The target was UPF0250 protein DCR65_05645 from Gammaproteobacteria, or possibly one domain of it. Its site spanned a set of strands and their neighbouring loops, mixing nonpolar side chains with lysines and arginines.

Target sequence: MRRRHRPVAELPRIEFPCADYPIKVIGHNVEDFRVRVLTIVRVHAPEVTEMSVSVRDSRQGAFSSVRISIVATGEEQLRALHAALLAEPAVKLVL

The starting binder was a 63-residue miniprotein with two helices: MNFLELRSFYMRNEKSFIEEKIEKILEEEGRRRGTSPRREREIFEDLMEDFEEFFIEFFRRRQ

In silico complex, binder last:
């Protein structure tokens, strides 16, 4: 059995506050998915606007991918946002 | 696994964790909809491309 060696890349550091911090949310392609995601994001990052939101559907429309830029103020904010998004039944993955 | 750890794994070019999550999601959806292996692979490729574009944009903005 052959092993592959993987290189280790350097990680960028995130400084807070971070303007235009992008997040990605993947979930079921339900009609109001974008609205559900944006509603949750606004609780944690009220500066977010509809203009920062972009949506992409997978082929055959099985999944929807929402990209939103926020002002990230710290790790606690991001942790709370991540948990709130994953609590939404339609949401499957948050980056 | 928290949000920052997931980003760290991807930034280190360790895609296997993201791939496993996507494969699990597609496996569950395929069971519900009866999706063919070919359709599942196409959806997988779309989602992986989307993630790659997302992280390329993230790196560009941090330079």
């Amino acid at each position: 059995m052959r092993r592959r060696h993987r290189p280790v890349a350097e990680l960028p550091r995130i400084e807070f506050p971070c303007a235009d911090y992008p997040i990605k949310v993947i979930g079921h392609n339900v009609e109001d998915f974008r609205v559900r995601v944006l509603t949750i994001v606004r609780v944690h990052a009220p500066e977010v606007t509809e203009m920062s939101v972009s949506v992409r559907d997978s082929r055959q429309g099985a999944f929807s991918s929402v990209r939103i830029s926020i002002v990230a103020t710290g790790e606690e904010q991001l942790r709370a946002l991540h948990a709130a998004l994953l609590a939404e039944p339609a949401v499957k993955l948050v980056l | 696994m928290n949000f920052l750890e997931l980003r760290s794994f991807y930034m280190r070019n360790e895609k296997s964790f993201i791939e496993e999550k996507i494969e699990k999601i597609l496996e569950e959806e395929g069971r519900r909809r009866g999706t063919s292996p070919r359709r599942e692979r196409e959806i997988f490729e779309d989602l992986m491309e989307d993630f790659e574009e997302f992280f390329i944009e993230f790196f560009r903005r941090r330079q």

All structures and changes in binding described here were computed, and none was measured in the laboratory. Each candidate was made from the best design so far, the incumbent, and compared with it.

The first candidate combined R to M at position 7, K to R at position 21 and I to L at position 43. The predicted hold on the target was looser. Binder R7 had hydrogen-bonded to target Y21 and the backbone of P22 and L95, which methionine's side chain cannot do. Binder K21 and I43 had rested on target L93 and F63. The candidate could not be placed reliably, leaving the cause unresolved.

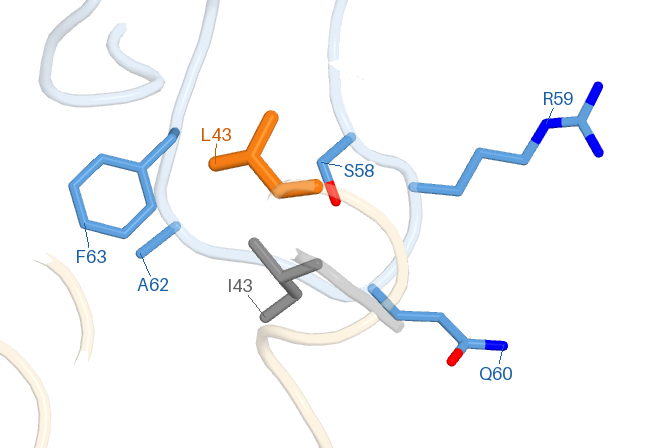
I to L at position 43 near target R59, Q60 and F63, with the old side chain gray, the new one orange and target residues blue. These views use one predicted model apiece and draw its polar contacts as dashes; the text follows the consensus of the predictions, so the two can differ.

With L to I at position 4, D to E at position 46 and R to L at position 61, predicted binding stayed put. The longer binder E46 lost the aspartate's bonds to target R59, and I4 lost touch with target I14. Leucine at binder position 61 gave up a hydrogen bond to target D20 but removed a positive charge near target R67, a possible compensation.

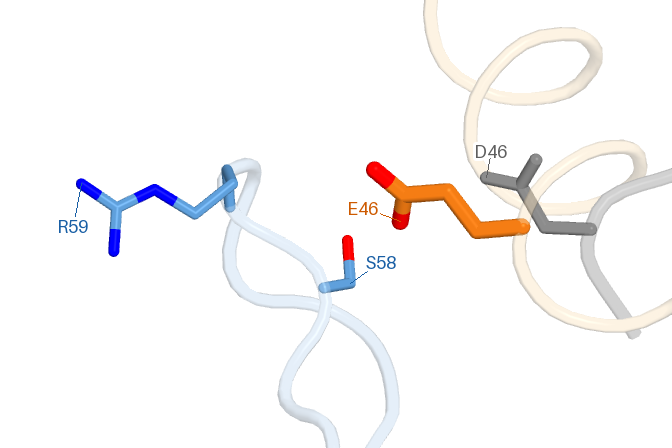
D to E at position 46, beside target S58 and R59.

F to E at position 17, together with I to V at position 43, seemed to hurt modelled binding. Binder F17 had no lasting contact, whereas I43 had lain against target F63. A shorter valine might have covered that ring less well, but no dependable pose emerged to show it.

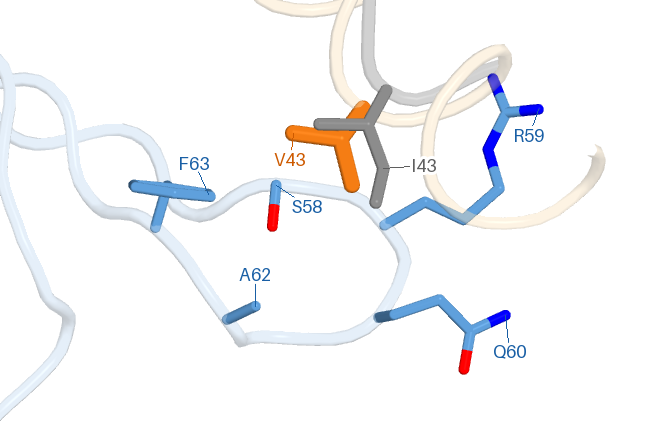
I to V at position 43, near target Q60, A62 and F63.

F to L at position 3, D to L at position 50 and R to K at position 61 reduced predicted affinity. Binder F3 had nestled among target Y21, I23, L78 and their neighbours, and R61 had bonded to target D20. Binder D50 had formed salt bridges with target K24 and R56 and a hydrogen bond with S65, all impossible for leucine. That loss was a plausible cause, although the edits were not separated and the pose was uncertain.

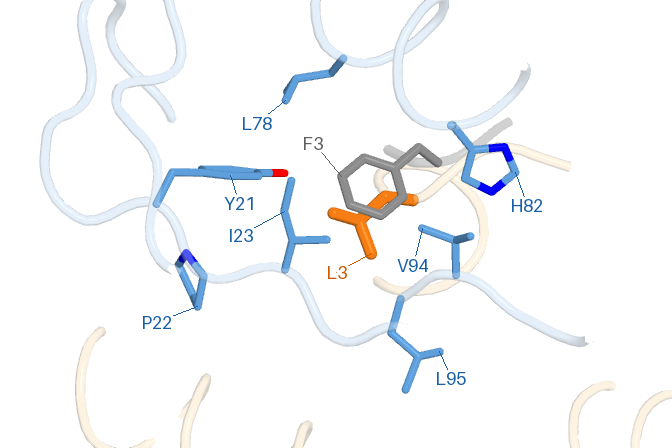
F to L at position 3, with target Y21, I23, L78 and L95.

For E to D at position 42, the binding outlook was likely neutral. The shorter binder acid kept its backbone hydrogen bond to target R59 and traded a hydrogen bond to target Q60 for a salt bridge with R59, apparently an even exchange.

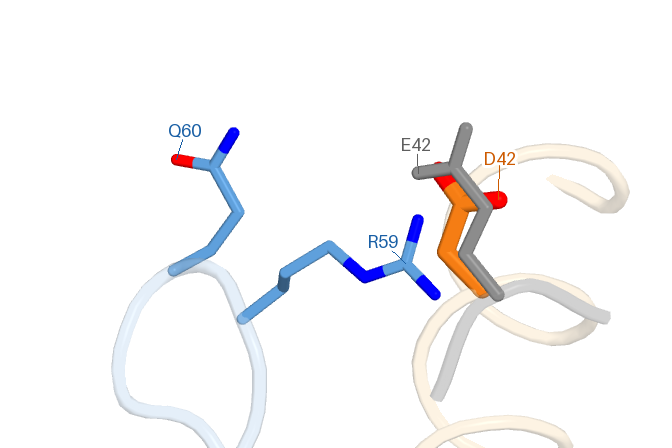
E to D at position 42, beside target R59 and Q60.

The next edits were F to W at position 9, T to R at position 35 and R to F at position 62. The predicted hold was far tighter, and this candidate became the incumbent. Binder R62 had only grazed the target, but phenylalanine settled against target I14, C18, Y21 and P22, a largely nonpolar patch suited to an aromatic ring. Binder F58 also reached target Y21, while F3 and L4 lost some packing. Positions 9 and 35 showed no steady contact at this stage, making F62 the likeliest contributor, though it was never tested alone.

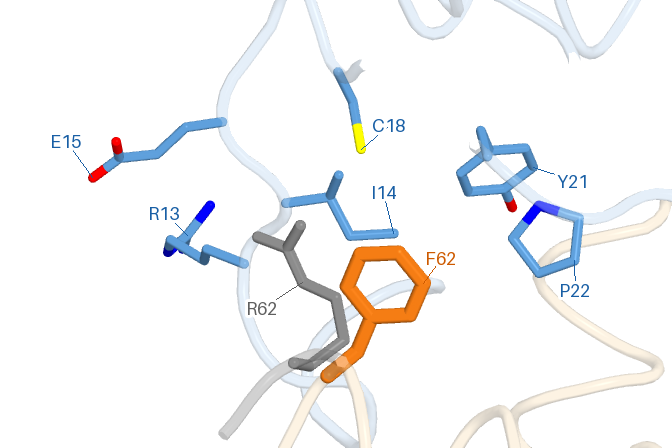
R to F at position 62, with target I14, C18, Y21 and P22.

When L to G at position 4 was paired with M to D at position 11, predicted binding went down. Binder M11 had packed against target L11 and P12, and the short, charged aspartate did not. Binder L4 had merely brushed target R79, but glycine may have weakened the first helix.

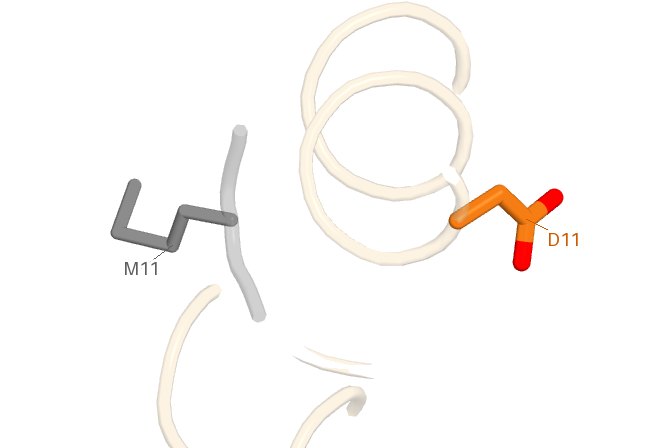
M to D at position 11, with the old binder laid onto the new pose and no target residue near enough to draw.

R to E at position 7 with F to H at position 51 seemed to hurt modelled binding badly. Binder position 7 lost target L11. Binder F51 had touched target K24, I26, L93 and L95, but histidine kept only L95. The pose shifted, and binder E42 and E45 let go of target R59. Either the charge reversal or a polar ring on a greasy surface could have been responsible.

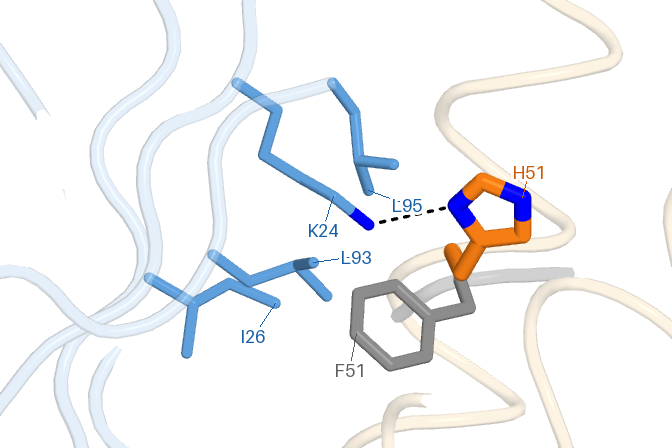
F to H at position 51, with target K24, I26, L93 and L95.

R to E at position 39 was neutral for predicted affinity. Both binder side chains leaned on the uncharged target Q60, which suggested that the sign of the charge mattered little there.

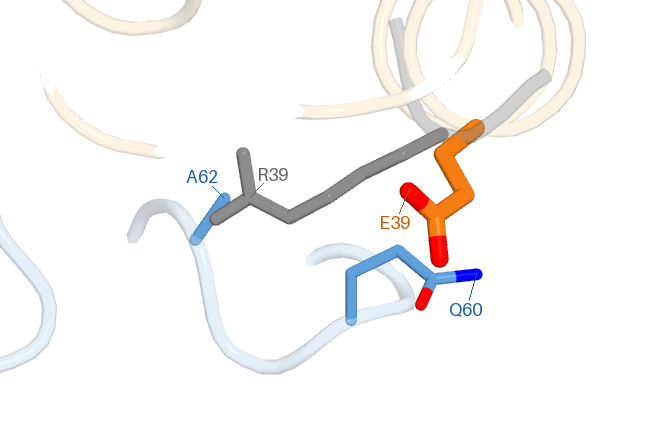
R to E at position 39, near target Q60 and A62.

For E to R at position 20 with I to M at position 25, the binding outlook was likely positive, and the pair entered the incumbent. Binder position 20 had no persistent partner either way. Binder M25 lay on target F63 and K92 as isoleucine had, and binder L47 regained F63. Flexible methionine may have eased packing around that ring, but neither edit was isolated.

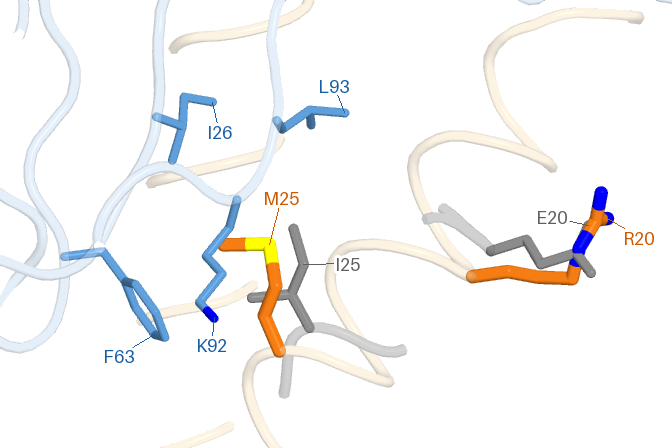
I to M at position 25 and E to R at position 20, with target I26, F63, K92 and L93.

Another candidate carried E to A at position 28, D to E at position 46 and E to L at position 53. The predicted hold was far looser. Binder L53 forfeited a salt bridge with target R56, and A28 lost a faint touch on target K92. Binder E46 kept its bonds to target R59 and reached F63, while binder E42 and M25 lost those respective partners. Since E46 had been tolerated earlier, the missing R56 bridge was the stronger suspect.

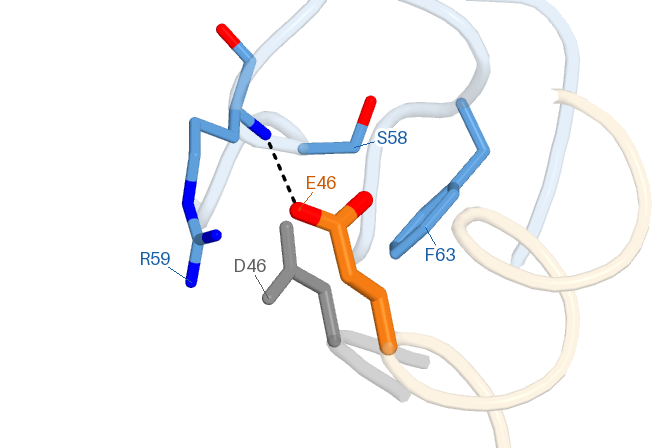
D to E at position 46, with target S58, R59 and F63.

With R to M at position 32, predicted binding held level. Neither binder side chain engaged the target consistently in this comparison, so there was seemingly little to lose.

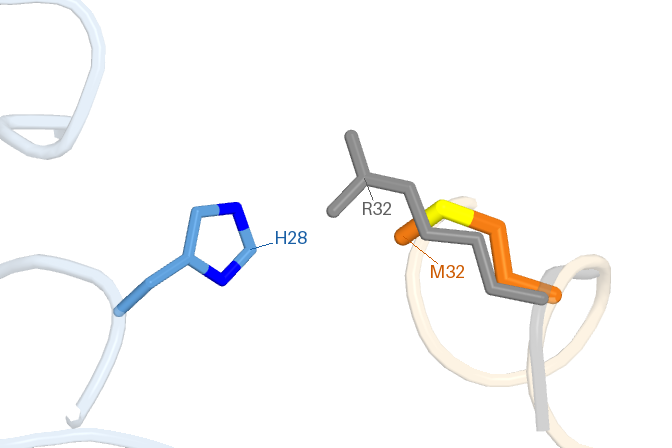
R to M at position 32, near target H28.

F to V at position 51 seemed to help modelled binding, and the edit was carried forward. In this incumbent, binder F51 packed only on target L95, a contact valine preserved, while binder F62 gained target P12. A smaller side chain that remained nonpolar, unlike the earlier histidine, may have let the helix seat better.

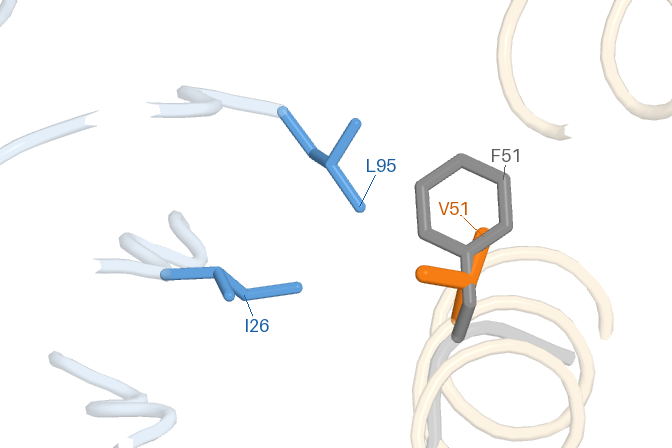
F to V at position 51, beside target I26 and L95.

E to Q at position 40 with E to D at position 57 left expected affinity much the same. Binder position 40 stayed clear of the target, and D57 preserved the salt bridge to target R67, which apparently accepted either length of acid.

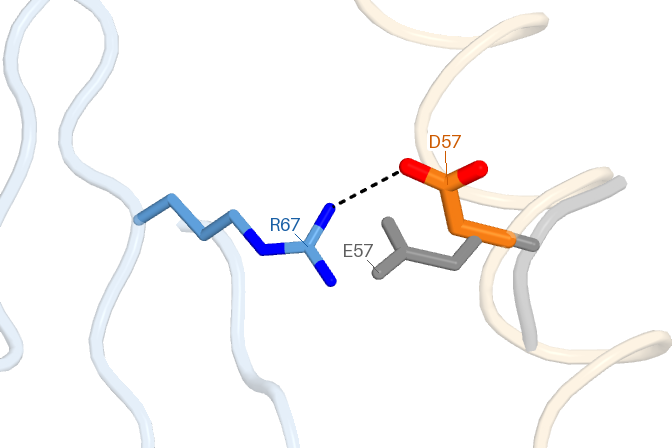
E to D at position 57, beside target R67.

For F to E at position 17, L to V at position 26 and F to W at position 59, the outlook was likely neutral. Binder position 17 remained out of contact, and V26 skimmed target F63 as leucine had. The larger binder W59 reached target L11 and P12, but the added packing brought no net predicted gain.

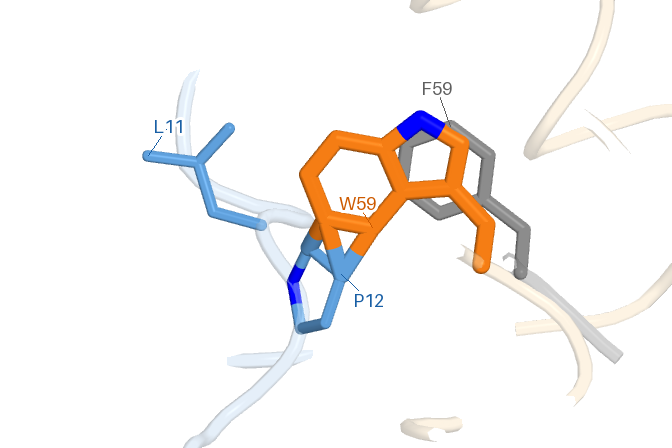
F to W at position 59, with target L11 and P12.

F to E at position 17 was then made alone. The predicted hold was neither tighter nor looser, and neither binder residue had a steady partner. This pointed to valine at position 43 as the cause of the earlier setback, although the incumbent had since changed.

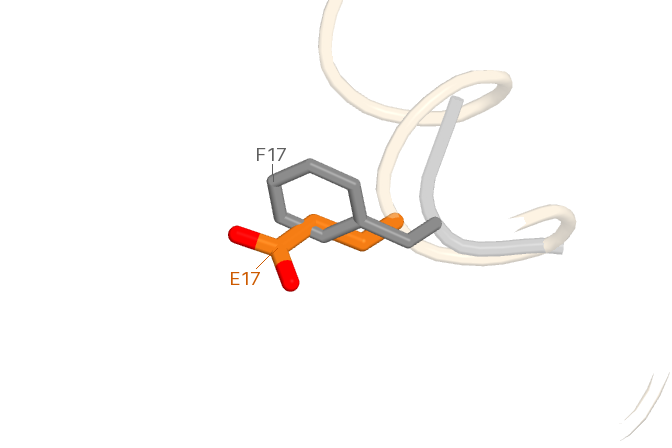
F to E at position 17, with no target residue near enough to draw.

With F to A at position 58, predicted binding stayed about where it was. The binder's ring had covered target Y21 and P22, whereas alanine scarcely reached P22. The pose shifted, with binder F54 gaining target R67 and F62 losing target P12. The contacts did not explain why the loss cost so little.

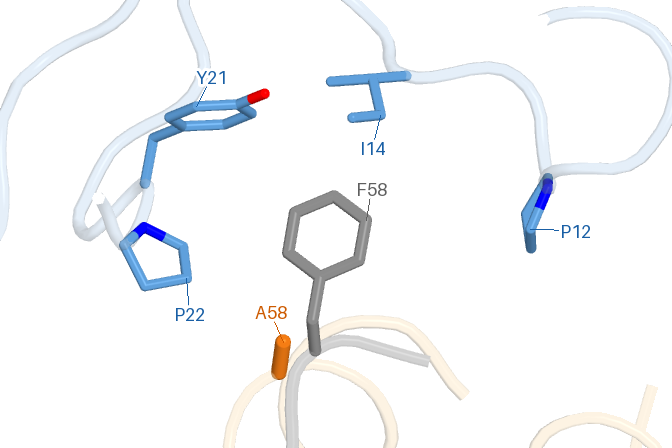
F to A at position 58, with target P12, I14, Y21 and P22.

The best design overall carried W9, R20, M25, R35, V51 and F62. It had a confidently modelled interface and was predicted to bind far better than the start: MNFLELRSWYMRNEKSFIERKIEKMLEEEGRRRGRSPRREREIFEDLMEDVEEFFIEFFRRFQ

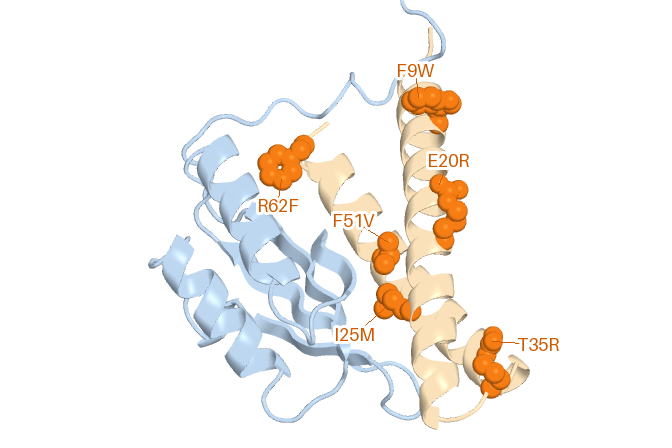
The final complex, with the target pale blue, the binder pale orange and side chains that differ from the start as orange spheres.

The predictions favored nonpolar packing alongside a row of acids. For packing, they favored an aromatic ring at binder position 62 against target I14, C18, Y21 and P22, and a small nonpolar residue at position 51 on target L95. Binder F54 and F55 also covered L95, while M25, I43 and L47 gathered around target F63. Among the acids, binder E42, E45 and D46 engaged target R59, D50 paired with target K24 and R56, E53 with R56, and E57 with R67. Either acid served at positions 42 and 57, and binder positions 17, 32, 39, 40 and 58 tolerated the edits tried.

The edits to avoid, with the caution that each came in combination, were leucine in place of binder D50 or E53, a polar residue at position 11 or 51, glycine at position 4, and replacement of R7 or I43.